Student: The target is a putative pterin-4-alpha-carbinolamine dehydratase.

Target sequence: MSLADNKCIPCRGGVPPVPNDRAQALLKELGRGWSLNAQGHLERLFTFPDFAQALAFVNKVGAIAEAEGHHPDLYLAWGKVKVEIWTHKINGLTESDFYLAAKADREFEPFRATAS

Starting binder: DDHDMIHIRFEKINKARFKGTFKDPNGEEHDLFIIWFKDPNDPKIYHSISTIRNKKTGKSETIKETYKF

All structures and binding outcomes here are predictions, with nothing measured. What does the first trial, Y67F on the binder, do?

Tutor: Y67F leaves the prediction about level, so the starting design remains the running best. Either ring lies against the target's helical N59, K60 and A63, suggesting that the tyrosine hydroxyl adds little.

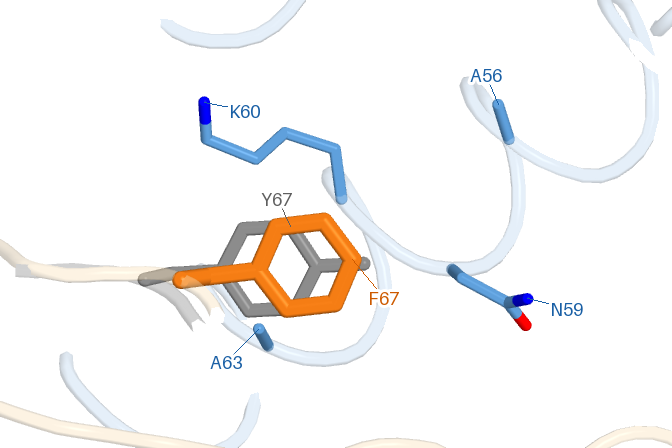
Y67F beside target A56, N59, K60 and A63, with the old side chain gray, the new one orange and target residues blue. Throughout, dashed lines are the polar contacts of just the one model drawn; the text goes by what most predictions agree on, which may be fewer bonds.

Student: What about Y46W?

Tutor: Y46W makes no real difference to the modelled interaction and is not kept. Tyrosine rests against target E66 and A67, whereas the bulkier tryptophan only grazes target A63. Those tyrosine contacts appear dispensable here.

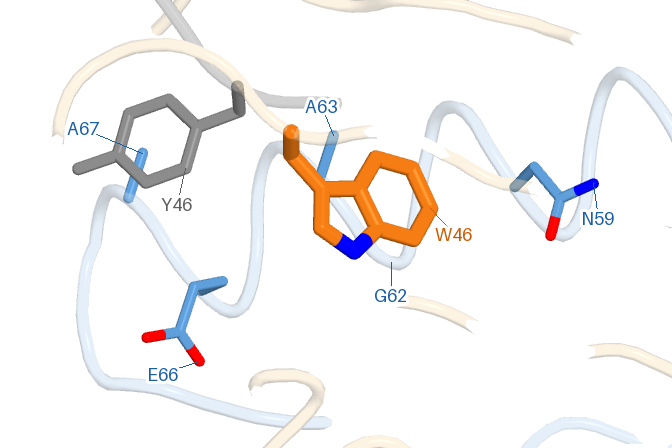
Y46W with target N59, G62, A63, E66 and A67.

Student: And I63Y+Y67F, both in the binder's fifth strand?

Tutor: The pair ties with the running best in the prediction and is set aside. Binder position 63 trades a glancing contact with target L55 for one with A52, while position 67 keeps its partners.

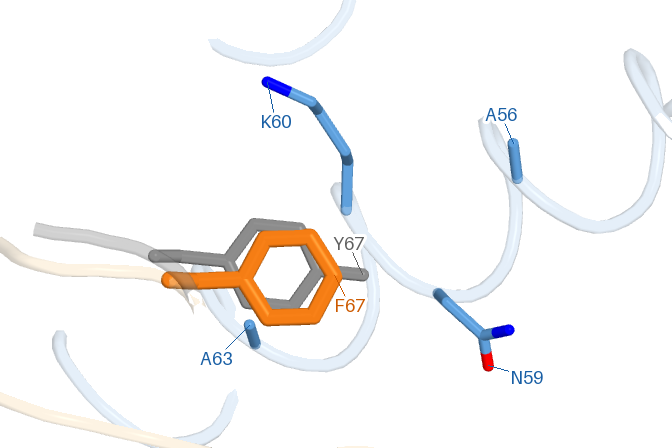
Y67F with target A56, N59, K60 and A63.

Student: How does P25A+Y46K fare?

Tutor: It is less likely to bind, by the model, and is dropped. Beforehand, binder P25 meets target W78, and binder Y46 meets target E66 and A67. Afterwards, the binder's placement is too uncertain to read contacts, and neither change can be singled out.

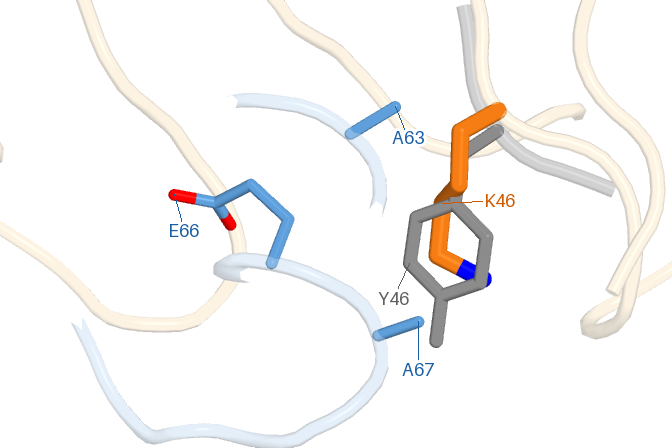
Y46K with target A63, E66 and A67.

Student: What happens with L32F+E65Y?

Tutor: L32F+E65Y comes out ahead in the prediction and becomes the running best. In the binder's third strand, leucine reaches only target L55, while phenylalanine also reaches F51 and L76. Binder Y65 settles against target N59, which the glutamate only brushed. The rings plausibly cover more of the target's surface, though the trial cannot divide the credit.

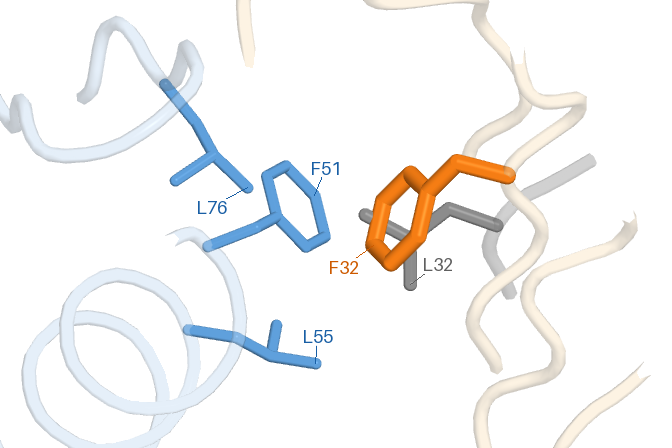
L32F with target F51, L55 and L76.

Student: What does I6S do on that background?

Tutor: The modelled interaction gets stronger, so I6S joins the running best. Both residues hydrogen-bond to target L76, backbone to backbone, pairing the binder's first strand with a target strand. Nearby, binder M5 gains target V81 and K82, and binder I8 gains packing against target L74, while some contacts elsewhere vanish. The benefit may be indirect, through how the strand sits.

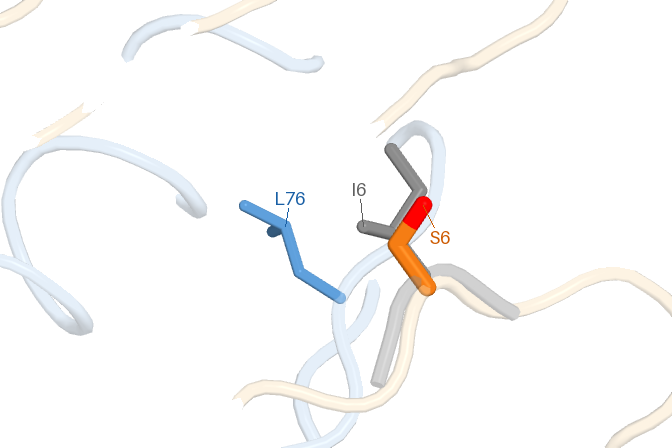
I6S with target L76.

Student: And E61I?

Tutor: With E61I the prediction hardly moves, and the running best stands. Neither side chain at this fifth-strand position makes lasting contact with the target.

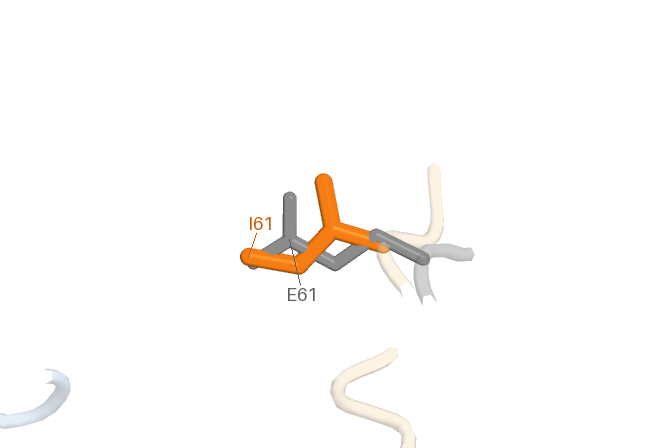
E61I, with no target residue near enough to draw.

Student: How about M5V+K15R, in the binder's loops?

Tutor: That pair comes out behind in the prediction and is discarded. Methionine spans target Y75, L76, A77, K80, V81 and K82, but the shorter valine retains only Y75. Binder D2 also loses its salt bridge to target K82, and position 15 loses faint contacts with target E66 and H71. Lost methionine packing is a plausible cause, but it is not isolated.

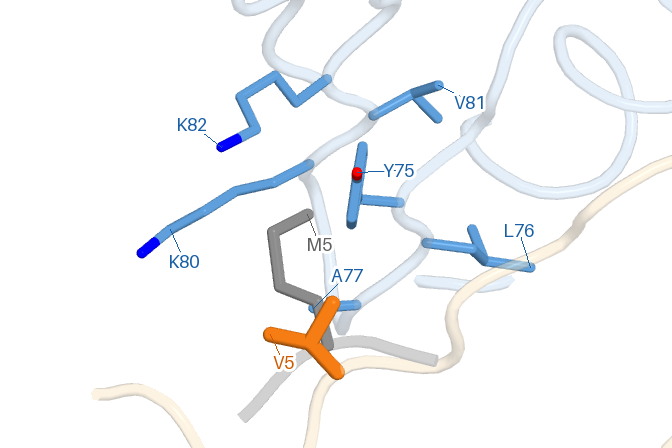
M5V with target Y75, L76, A77, K80, V81 and K82.

Student: What does Y46R give?

Tutor: A weaker modelled interaction, so tyrosine stays. Arginine forms a salt bridge with target E66 in place of the ring's packing against E66 and A67. Elsewhere, binder D2 and H7 lose their polar links to target K82 and D73, respectively. An attractive charge pair evidently need not improve the whole interface.

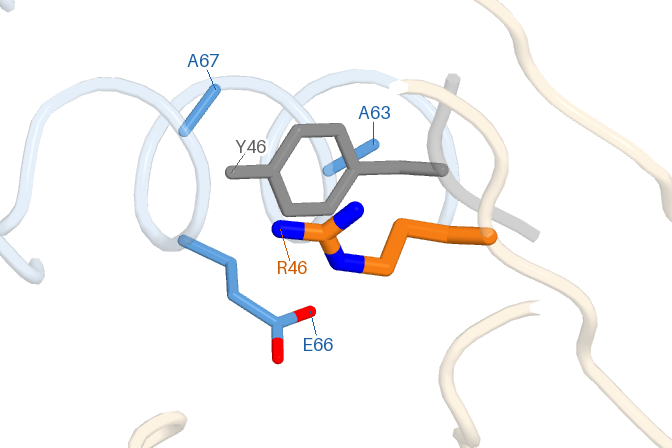
Y46R with target A63, E66 and A67.

Student: And the trial with S50T+Y65E?

Tutor: This design is far less likely to bind, by the model, and neither change is kept. Binder T50 still touches target L55 but lacks serine's hydrogen bond to target N59. Binder E65 only skims target A56, where tyrosine covered A56 and N59. Both changes loosen contact with target N59, so either or both could be responsible.

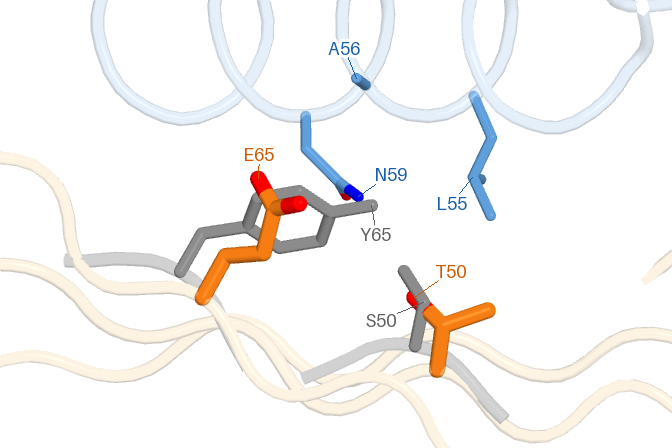
S50T+Y65E with target L55, A56 and N59.

Student: What comes of F10L?

Tutor: F10L falls far behind in the prediction, so phenylalanine remains. From its binder loop, leucine still meets target H71, P72 and L74 and adds G62, although binder W36 loses its hydrogen bond to the backbone of target N59. The contacts do not readily explain so large a drop; perhaps a flat ring fills this site better.

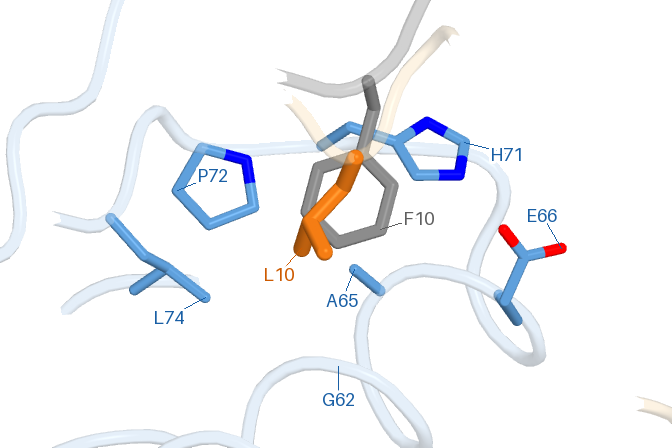
F10L with target G62, A65, E66, H71, P72 and L74.

Student: What about S6W?

Tutor: S6W is about as likely to bind, by the model, and serine is retained. The backbone hydrogen bond to target L76 persists. Since tiny serine and bulky tryptophan fare alike, size alone cannot explain serine's advantage over isoleucine.

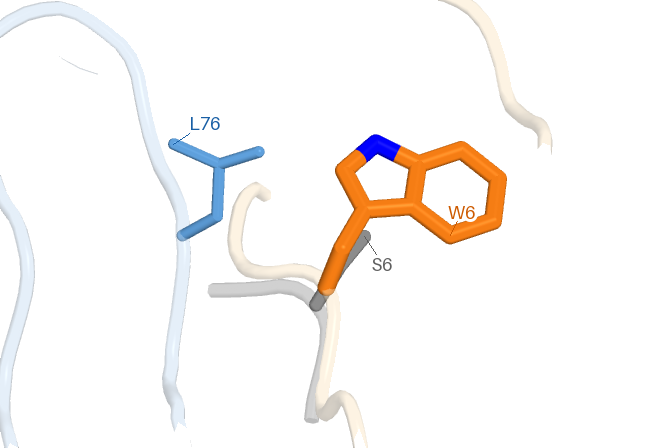
S6W with target L76.

Student: And W36Y, in the binder's third strand?

Tutor: The modelled interaction gets much weaker, and W36Y is dropped. Tryptophan lies along the target helix at V58, N59, G62 and A63, hydrogen-bonding to the N59 backbone. Tyrosine hydrogen-bonds to target N59 and the V58 backbone, but its packing shrinks to N59. Those bonds apparently cannot replace the broad indole ring.

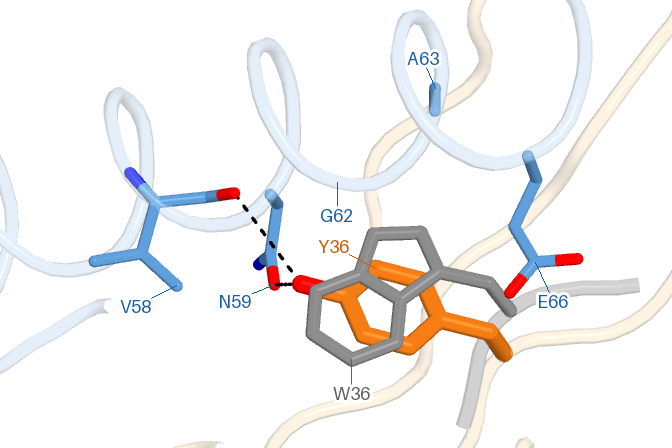
W36Y with target V58, N59, G62, A63 and E66.

Student: How does S48T compare with the running best?

Tutor: It comes out behind in the prediction and is not adopted. Both fourth-strand residues touch target N59, but only serine hydrogen-bonds to it. Binder W36 also loses contact with target A63. Threonine's extra methyl group may turn the hydroxyl away or crowd its neighbors.

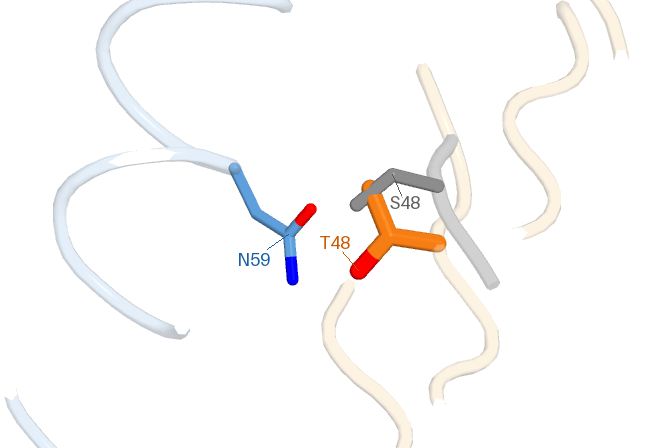
S48T with target N59.

Student: What is the effect of F22E?

Tutor: F22E makes binding less likely, by the model, so the running best holds. Phenylalanine in the binder's second strand touches target F51 and W78, while glutamate keeps only F51. A carboxylate, which prefers water, probably suits these aromatic partners poorly.

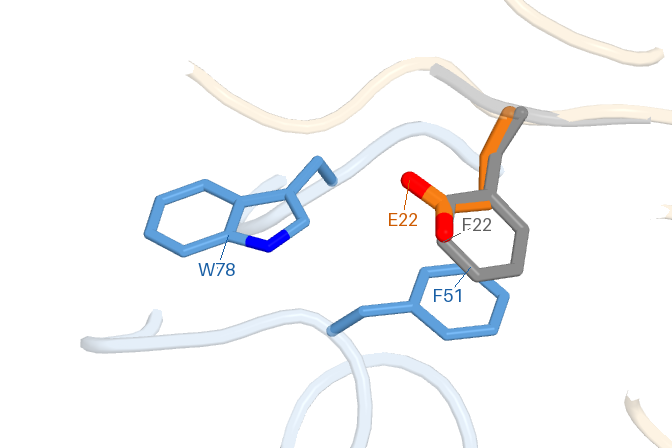
F22E with target F51 and W78.

Student: And F32E?

Tutor: F32E greatly weakens the modelled interaction and is discarded. Glutamate stays beside target F51 but loses the ring's contact with target L76. The likely cost is lost packing plus a charge against a hydrophobic patch.

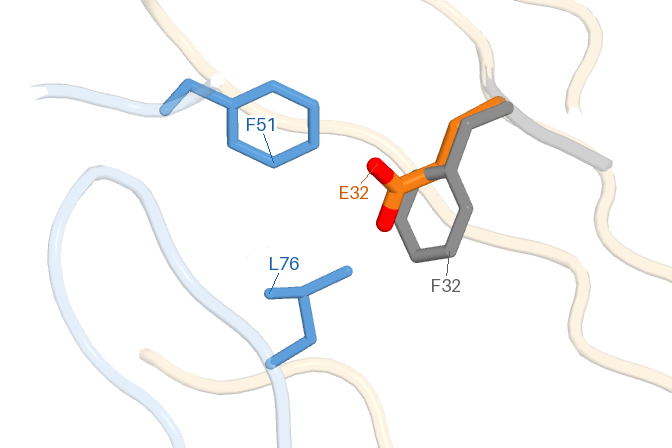
F32E with target F51 and L76.

Student: Where does Y67H land?

Tutor: About level in the prediction, so tyrosine stays. Histidine keeps the contacts with target N59, K60 and A63, as phenylalanine does, suggesting that several kinds of ring serve here.

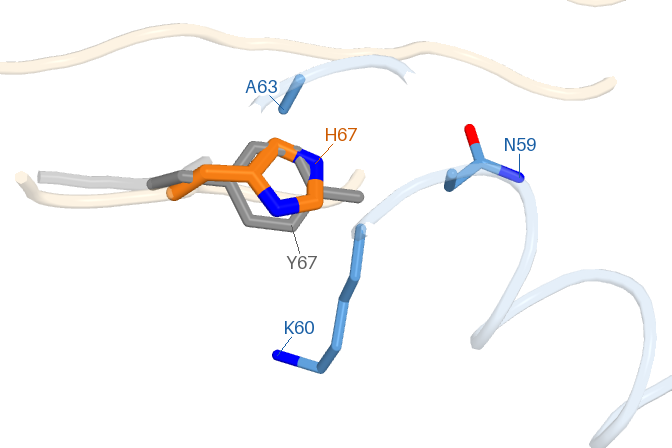
Y67H with target N59, K60 and A63.

Student: What does K15P do?

Tutor: K15P is more likely to bind, by the model, and becomes the running best. Lysine only brushes target E66 and H71, and proline has no consistent target contact. Elsewhere, binder D2, R9 and F10 gain packing against target K82, H88 and G62, respectively. Proline restricts the backbone and may steady its loop, but the contacts cannot establish that.

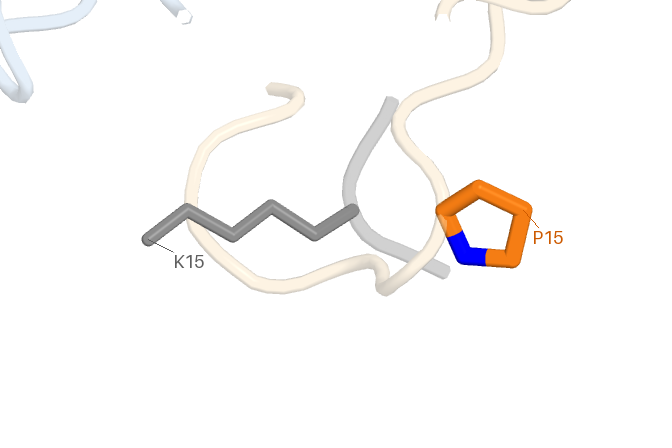
K15P, with the old binder laid onto the new pose and no target residue near enough to draw.

Student: Which design is best overall?

Tutor: The one carrying I6S+K15P+L32F+E65Y. It comes out far ahead of the start in the prediction, with a confidently modelled interface.

Final binder: DDHDMSHIRFEKINPARFKGTFKDPNGEEHDFFIIWFKDPNDPKIYHSISTIRNKKTGKSETIKYTYKF

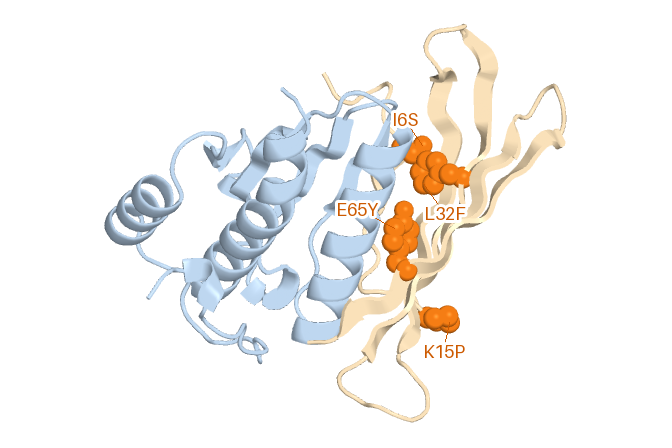
The final complex, with the target pale blue, the binder pale orange and side chains that differ from the start as orange spheres.

Student: So what does this target want from a binder?

Tutor: The predictions favor strand pairing supported by aromatic packing. Binder positions 6 and 8 pair through their backbones with target L76 and L74, and serine or tryptophan serves at 6. Binder F10 sits by target H71, P72 and L74, binder W36 covers the target helix, and binder F22 and F32 share the hydrophobic patch of target F51, L76 and W78.

Around target N59, the predictions favor a small hydrogen-bonding serine at binder position 48, and in the loop at position 15 they favor proline. Binder S50, Y65 and the long M5 also look useful, though that evidence comes from paired changes. Binder position 67 accepts every ring tried.

On the binder, the predictions argue against glutamate at 22 or 32, smaller replacements for F10 or W36, threonine at 48, and arginine at 46 despite its salt bridge.